Editing a nanobody against hydroxymethylpyrimidine pyrophosphatase

An arginine, set in a helix on a surface otherwise rich in acidic side chains, was the most distinctive residue of this site on hydroxymethylpyrimidine pyrophosphatase. The binder was a nanobody, the single variable domain of a heavy-chain antibody. Every structure described here, and every gain, loss or tie, came from calculation and not from measurement.

Target sequence: MAVLVASDLDRTLIYSAGALALTMPDARAPRLLCVEVHENRPLSYLTETAAQLLTELGDASVFVPTTTRTRKQYERINLPGPAPRYAICANGGHLLVDGVSDADWHGRVLTRLADECAPLDEVRAYLTEHADPVWLRKQRVAEDLFAYLVVERALLPEDWVKSLAVWAENRGWTVSLQGRKIYAVPKPLTKSAAVREVARRTGAELTLAAGDSLLDADLLLAADRGWRPGHGELADAGWAGPAITALPERGVLAGERILREFLKAARKGS

Starting nanobody: QVQLQESGGGLVQPGGSLRLSCAASGTDSTLRPDGWYRQAPGKERELVASIKFSGRTEYAESVEGRFTISRDNVKNTLYLQMNSLKPEDTAMYYCRDRFSDSWGQGTQVTVSS

Folding the sequences together gives this model.
């Protein structure tokens, strides 16, 4: 029976140079594999050991990358191992089947958003009116589904994000602050909803998950077992759950540890 | 203080028109009005019109075809265009934010010759 492994990518399995957290002596530093190049710049890495583990995981499970990345941003990533048949982009807004977004799934997402939350243009207009140029660097829309702000954290008022979250709640939207980004995401747009659809299609009876941020919390709570690294929004908050293992590792070595735990659990459940 | 504020009521002749508006007053308002209700003397408050996030609308039978609910999402303002008014439309009209169950103070509409 298939074991479904749904994992966030950024700061969970793959890491930018700034997120690597190489704290060992240079002679013991792991060999790194670049998995994302954009405009002639290397953007994301994992260790060679992680690459081997991911390849083994792809053979032992239904591995499903589950990311907030847009489809174009996801397509820049060249993961080692078998190409995943299923991938989830835009926080659940697009379910890719063999690299192509499933129109029925996307249509169901759009219908649910129209019924359950305020339109994107209302939220976008509020952000434009209320974000202060002193700390605002960029305002972006992802896949016509959700919005985020790129901010200067040192200048961001402490309570502004809380006020935004209160405003958004009454409109069926949620707010998450992750590093230098403030996400505004429709509540029905979740990673767990999309993963549940893949589980239905594949007949998976066991679901494993990993992620580091608030947008991964619903996925982690919905899985039969979950892991979160020693870094990120969930770790900073001391976030916990009954089937969720809080790992001590930080940075790129946390990605290795997560993959070892996935593989161990996938082989035991099969 | 933040609250819903109706405007646009008044005295009008039968067959006339009025346009009601409803907006949240104050700073940091979280309210989002999405429905109009009315209460005539001696009667229960009744739904007149509502509008969903999608823009889909619902009307009481007694006003369908004569009243139009609309919403400016950017300005966060709810409207009720009332045409072909009849004496039986005389009532206090209230706007409501159904998610927070918040009401305005109401605006009087009186249809009389």
């Amino acid at each position: 029976m298939a074991v479904l492994v749904a994992s966030d990518l950024d700061r969970t399995l793959i890491y930018s140079a700034g997120a690597l957290a190489l704290t060992m002596p240079d002679a013991r530093a792991p060999r790194l594999l670049c998995v994302e190049v954009h405009e002639n710049r290397p953007l994301s890495y994992l260790t060679e050991t992680a690459a081997q583990l991911l390849t083994e995981l792809g053979d032992a499970s239904v591995f499903v990358p589950t990311t907030t990345r847009t489809r174009k941003q996801y397509e820049r990533i060249n993961l080692p191992g078998p190409a995943p048949r299923y991938a989830i982009c835009a926080n659940g807004g697009h379910l890719l089947v063999d690299g192509v977004s499933d129109a029925d799934w996307h249509g169901r997402v759009l219908t649910r958003l129209a019924d359950e939350c305020a339109p994107l243009d209302e939220v976008r207009a509020y952000l434009t009116e209320h974000a202060d140029p002193v700390w605002l660097r960029k305002q972006r829309v992802a896949e016509d589904l959700f919005a985020y702000l790129v901010v200067e954290r040192a200048l961001l008022p402490e309570d502004w994000v809380k006020s935004l979250a209160v405003w958004a709640e009454n409109r069926g939207w949620t707010v998450s602050l992750q590093g230098r980004k403030i996400y505004a995401v429709p509540k029905p747009l979740t990673k767990s909803a999309a993963v549940r659809e893949v589980a239905r299609r594949t007949g998976a009876e066991l679901t494993l998950a990993a992620g580091d941020s608030l947008l991964d919390a619903d996925l982690l709570l919905a899985a039969d077992r979950g892991w979160r690294p020693g870094h990120g929004e969930l770790a900073d908050a001391g976030w916990a759950g009954p089937a969720i293992t809080a790992l001590p590792e930080r940075g790129v070595l946390a990605g290795e540890r997560i993959l070892r735990e996935f593989l161990k659990a996938a082989r035991k459940g099969s | 203080q933040v609250q819903l504020q109706e405007s646009g009521g008044g005295l009008v002749q039968p067959g006339g028109s009025l346009r009601l508006s409803c907006a949240a007053s104050g700073t940091d308002s979280t309210l989002r009005p999405d429905g109009w209700y009315r209460q005539a003397p001696g009667k229960e408050r009744e739904l007149v019109a509502s509008i969903k996030f999608s823009g889909r609308t619902e009307y009481a039978e007694s006003v369908e075809g004569r009243f139009t609910i609309s919403r400016d999402n950017v300005k966060n303002t709810l409207y009720l265009q009332m045409n072909s008014l009849k004496p039986e439309d005389t009532a206090m009209y209230y706007c409501r934010d159904r998610f927070s169950d918040s009401w305005g103070q109401g605006t009087q509409v009186t249809v009389s010759s």

Residues were numbered sequentially along each chain, without an antibody numbering scheme. The arginine was the target's R171. In the starting model it was hydrogen-bonded to the backbone of the binder's T30 and L31 in CDR1, and the side chains of R32 in CDR1 and F53 in CDR2 lay against it. The binder's R32 and framework R71 formed salt bridges with the target's E122, and R56 in CDR2 formed one with the target's D115. From CDR3, D97 and F99 met the target's N170. Each trial was compared with the parent, the best design up to that point. All edits were in the binder.

Trial 1 combined R32E with F53I, and predicted binding was greatly reduced. In the parent, R32 had paired with the target's E122, while the F53 ring had covered E116, C117, A118 and R171. The variant could not be placed reliably on the target. A glutamate would have faced E122 with like charge, and isoleucine lacks a broad, flat ring, but the two possible costs could not be separated.

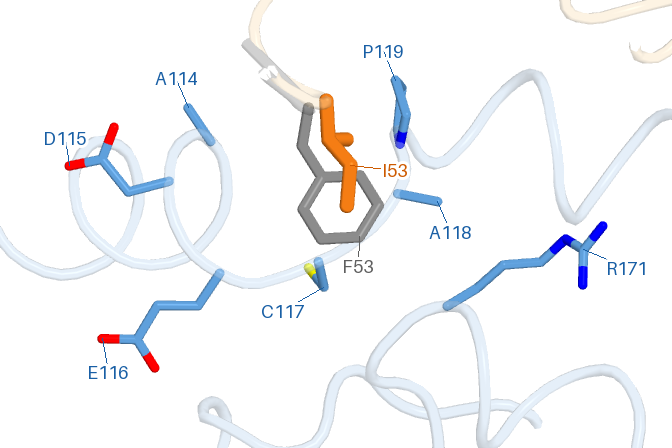
F53I, with the variant laid onto the parent's pose near target residues A114 to P119 and R171, showing the old side chain in gray, the new one in orange and the target's residues in blue. In every panel, a dashed line is a polar contact in that particular model; some don't hold up in repeat predictions, and the text doesn't count them.

In trial 2, R32N with S54Q was strongly disfavored by the calculation. Again no dependable binding position emerged. Asparagine is neutral and much shorter than arginine, so it could not have kept the salt bridge to the target's E122. S54 in CDR2 had rested against the target's A114 with a backbone-to-backbone hydrogen bond, and the longer glutamine may have disturbed that approach. Either edit could have been responsible.

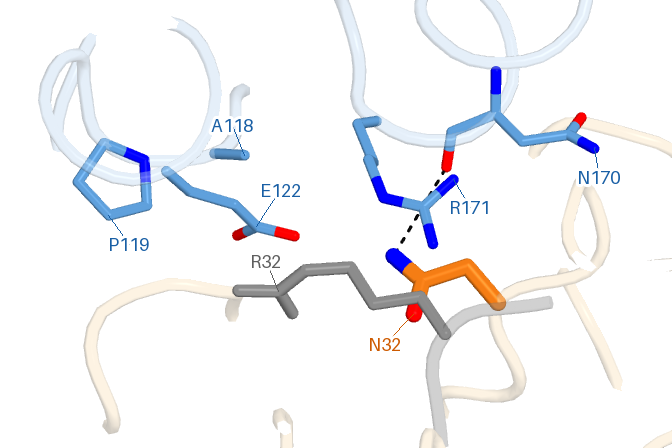
R32N, with the target's A118, P119, E122, N170 and R171.

Trial 3, L31A with R32V, was far less likely to bind, by the model. L31 had bonded to the target's R171 through its backbone, which alanine could in principle also do, although a smaller side chain might support the loop differently. Valine at 32 offered neither a charge for E122 nor a long chain to lay along R171. The model settled on no clear arrangement, leaving these explanations as inferences.

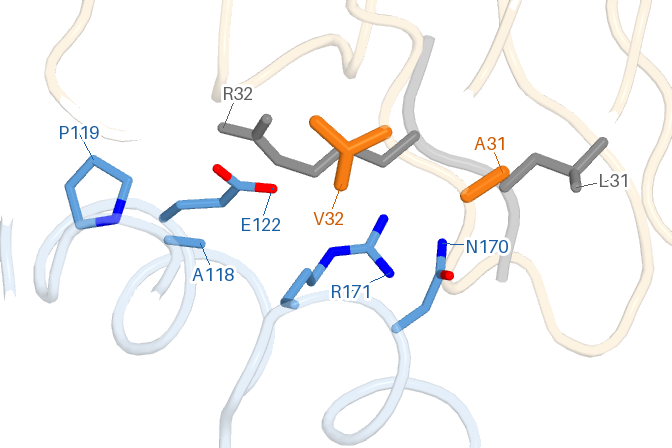
L31A and R32V laid onto the parent's pose, beside the target's A118, P119, E122, N170 and R171.

Trial 4 made the single edit T30A, and predicted binding improved. Threonine had lain against the target's V166 and W167. Alanine kept the V166 contact and the backbone hydrogen bonds to N170 and R171, but no longer reached W167. Elsewhere, the binder's D28 gained a hydrogen bond to the target's H130, and its R71 came near the like-charged R171. A small, unbranched side chain may have let CDR1 sit more comfortably against this hydrophobic patch. T30A was carried forward.

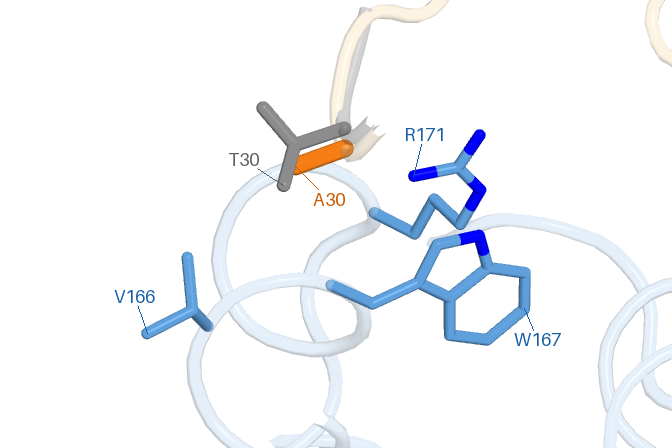
T30A, next to the target's V166, W167 and R171.

With R32Y in trial 5, predicted binding became much weaker. No trustworthy complex was found, and this time the loss belonged to position 32 alone. Tyrosine can stack against an arginine such as the target's R171, but it cannot form a salt bridge with E122. The result suggested that R32's reach and pairing with E122 outweighed any repulsion from R171.

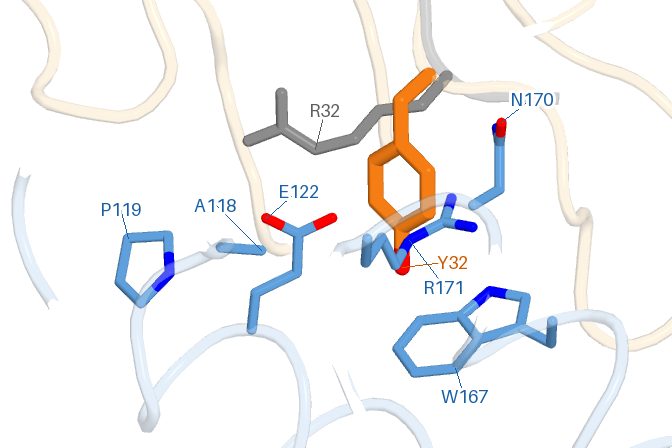
R32Y laid onto the parent's pose, among the target's A118, P119, E122, W167, N170 and R171.

Trial 6 changed two CDR3 neighbors, F99G and S100L, and the calculation favored the pair by a wide margin. In the parent, F99 had rested on the target's E169 and N170, while S100 only grazed N170. Afterward the roles were exchanged, with G99 just brushing N170 and L100 lying against it. The hydrogen bond from the binder's D28 to the target's H130 disappeared. Glycine may have freed the loop to bring leucine onto the surface, though this trial could not divide the credit. Both edits joined T30A in the new parent.

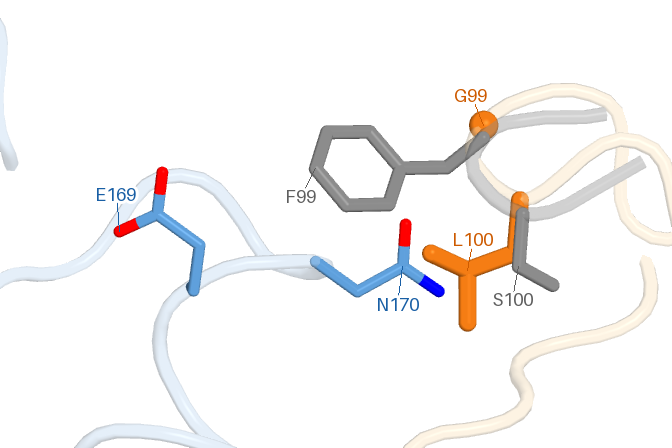
F99G and S100L, opposite the target's E169 and N170.

Trial 7 paired L31M with S54N and left predicted binding essentially unchanged. M31 kept the backbone hydrogen bond to the target's R171. At 54, the backbone bond to the target's A114 gave way to packing on A114 and a hydrogen bond to D115, while the binder's R56 lost its salt bridge to that same aspartate. One polar contact with D115 had apparently been traded for another. The parent was retained.

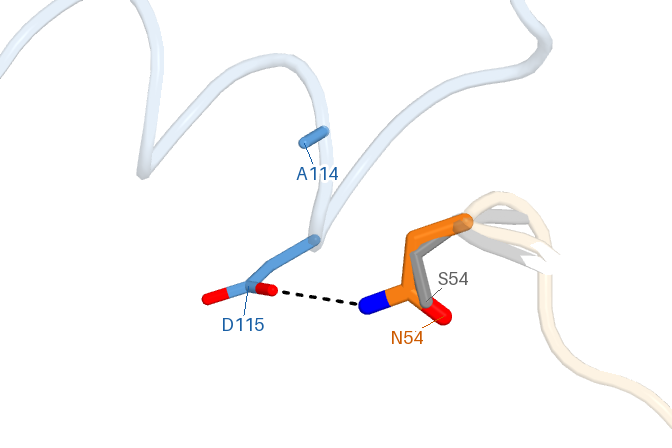
S54N, beside the target's A114 and D115.

After L100G in trial 8, the design was less likely to bind, by the model. Leucine had lain against the target's N170, whereas glycine, with no side chain, made no lasting contact with the target. This isolated a contribution from L100, probably the surface it covered, although a second consecutive glycine could also have made CDR3 too loose. It did not establish what F99G had contributed.

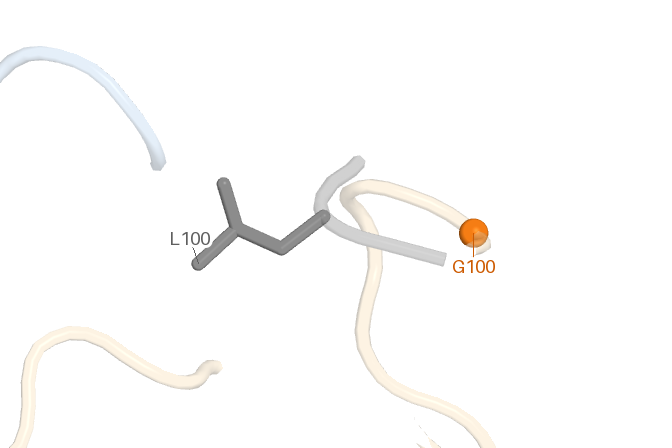
L100G, with the parent laid onto the new pose and no target residue near enough to be drawn.

Trial 9 introduced S54D and R56L, and predicted binding fell sharply. The parent's S54 had bonded to the backbone of the target's A114, and R56 had paired with D115. The variant had no reliable placement. Since the R56 salt bridge had been lost without net harm in trial 7, its loss alone seemed an incomplete explanation. Here a positive charge was removed and a negative one added near the target's D115 and E116, plausibly making that edge repulsive.

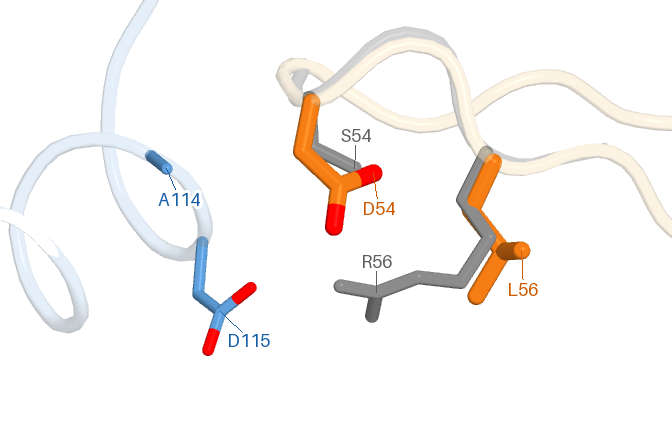
S54D and R56L laid onto the parent's pose, near the target's A114 and D115.

Trial 10 repeated R32Y, now in the parent carrying G99 and L100, and it was again heavily disfavored by the calculation. The nanobody took up a different pose, in which Y32 lay against the target's R196 in place of arginine's contacts with E122 and R171. The altered CDR3 evidently did not make up for losing R32.

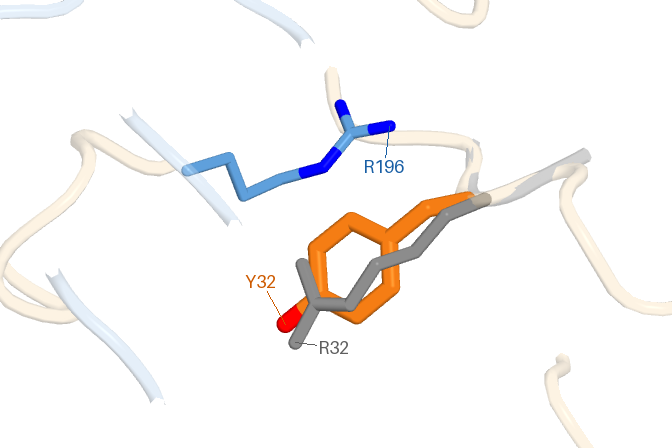
R32Y, with the parent laid onto the new pose and the target's R196 drawn.

In trial 11, A30V with L31P gave far weaker predicted binding. V30 touched the target's W167 instead of V166 and lost the backbone hydrogen bond to N170, while both edited residues still bonded to R171. In the binder's framework, R71 lost its salt bridge to the target's E122, and V74 lost its contact with A125. Valine branches near the backbone, as threonine does, and proline restricts backbone shape, so either might have shifted CDR1 and tilted the framework away.

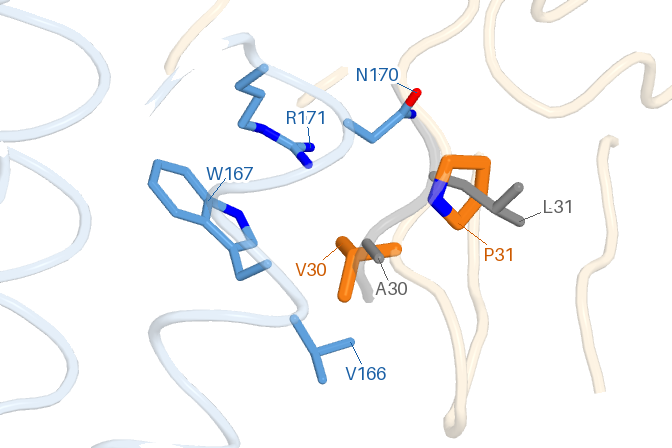
A30V and L31P, facing the target's V166, W167, N170 and R171.

Trial 12, T27V with F53L, was much less likely to bind, by the model. No convincing complex was obtained. T27 in CDR1 had bonded to the target's H130 through its backbone, so the contacts gave no direct reason for valine to hurt. Leucine at 53 may have covered E116, C117, A118 and R171 less well than the phenyl ring, but neither edit was tested alone.

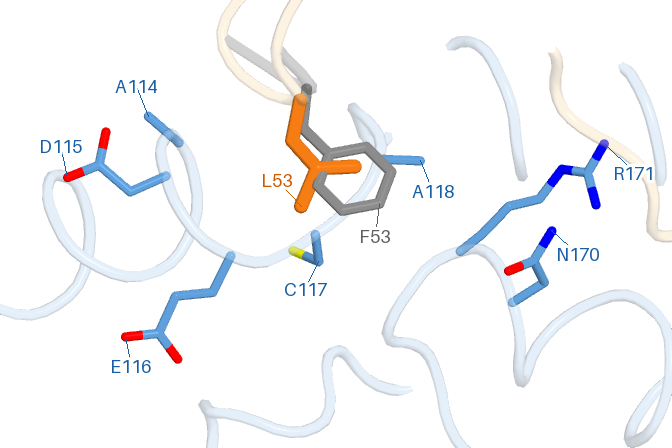
F53L laid onto the parent's pose, by the target's A114 to A118, N170 and R171.

For F53W in trial 13, the reduction in predicted binding was large. The position of the nanobody became uncertain. Tryptophan kept an aromatic surface, but its larger double ring probably did not fit where phenylalanine had sat, between the target's E116 to A118 stretch and R171.

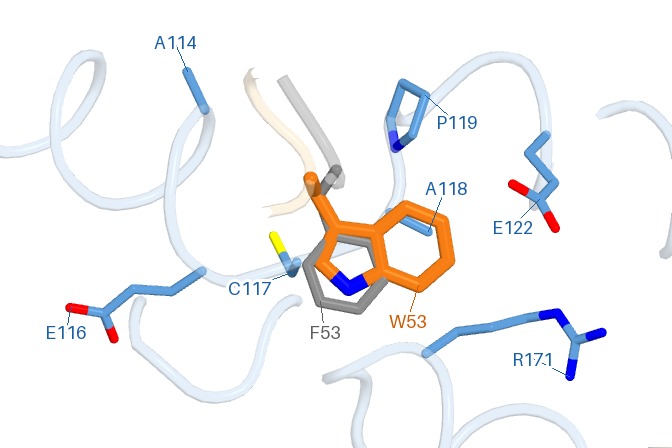
F53W, with the target's A114, E116 to P119, E122 and R171.

Trial 14 tested S29L in CDR1, which the calculation strongly disfavored. Serine had made only glancing contact with the target's W167 and R171, and the leucine variant yielded no well-defined complex. Those slight contacts did not explain so large a loss. Leucine may have crowded the interface or changed the loop's shape.

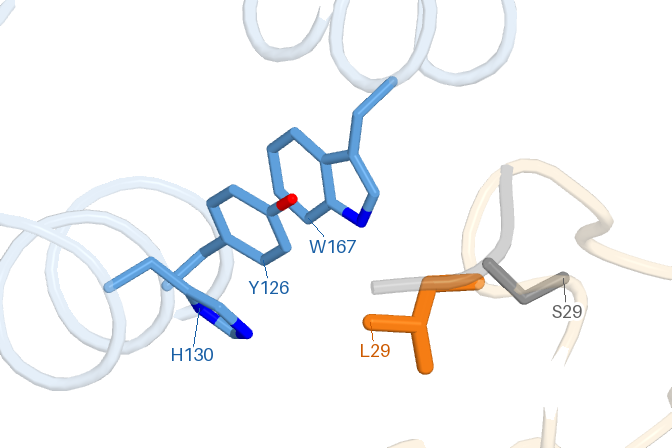
S29L, near the target's Y126, H130 and W167.

Trial 15 made F53Y, and predicted binding was weaker. Tyrosine kept phenylalanine's packing on the target's E116, C117, A118 and R171 and added a hydrogen bond to the backbone of N170. The binder's D28 also regained its bond to the target's H130. The contacts therefore did not account for the decline. One possibility was that burying the hydroxyl cost more than its hydrogen bond returned.

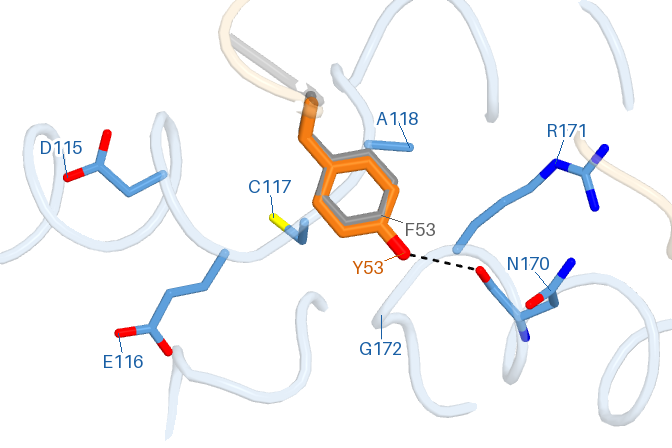
F53Y, with the target's D115 to A118 and N170 to G172.

The best design overall was the one from trial 6, carrying T30A, F99G and S100L. Its predicted binding was much stronger than that of the starting nanobody, and its interface was modelled with confidence.

Final nanobody: QVQLQESGGGLVQPGGSLRLSCAASGTDSALRPDGWYRQAPGKERELVASIKFSGRTEYAESVEGRFTISRDNVKNTLYLQMNSLKPEDTAMYYCRDRGLDSWGQGTQVTVSS

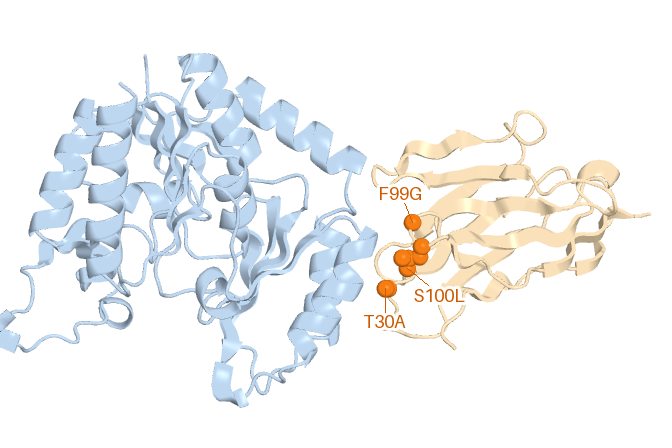
The whole final complex, with the target in pale blue, the binder in pale orange and the side chains that differ from the start as orange spheres.

Taken together, the predictions favored a binder that surrounded the target's R171 and met the nearby acids with positive charge. They favored arginine at binder position 32, paired with the target's E122 alongside R71, and phenylalanine at 53, spanning E116 to A118 and R171. In CDR1 they favored a small alanine at 30 against V166, with the backbone at 30 and 31 bonding to N170 and R171. In CDR3, leucine at 100, following glycine at 99, covered N170 while D97 hydrogen-bonded to it. At the D115 edge, serine or asparagine at 54 was acceptable with arginine at 56.

The calculations argued against replacing R32, enlarging F53, putting leucine at 29 or stripping the side chain from 100. With the blame unassigned within each pair, they also disfavored valine and proline at 30 and 31, and aspartate and leucine at 54 and 56. An added hydrogen bond was not in itself enough to improve predicted binding.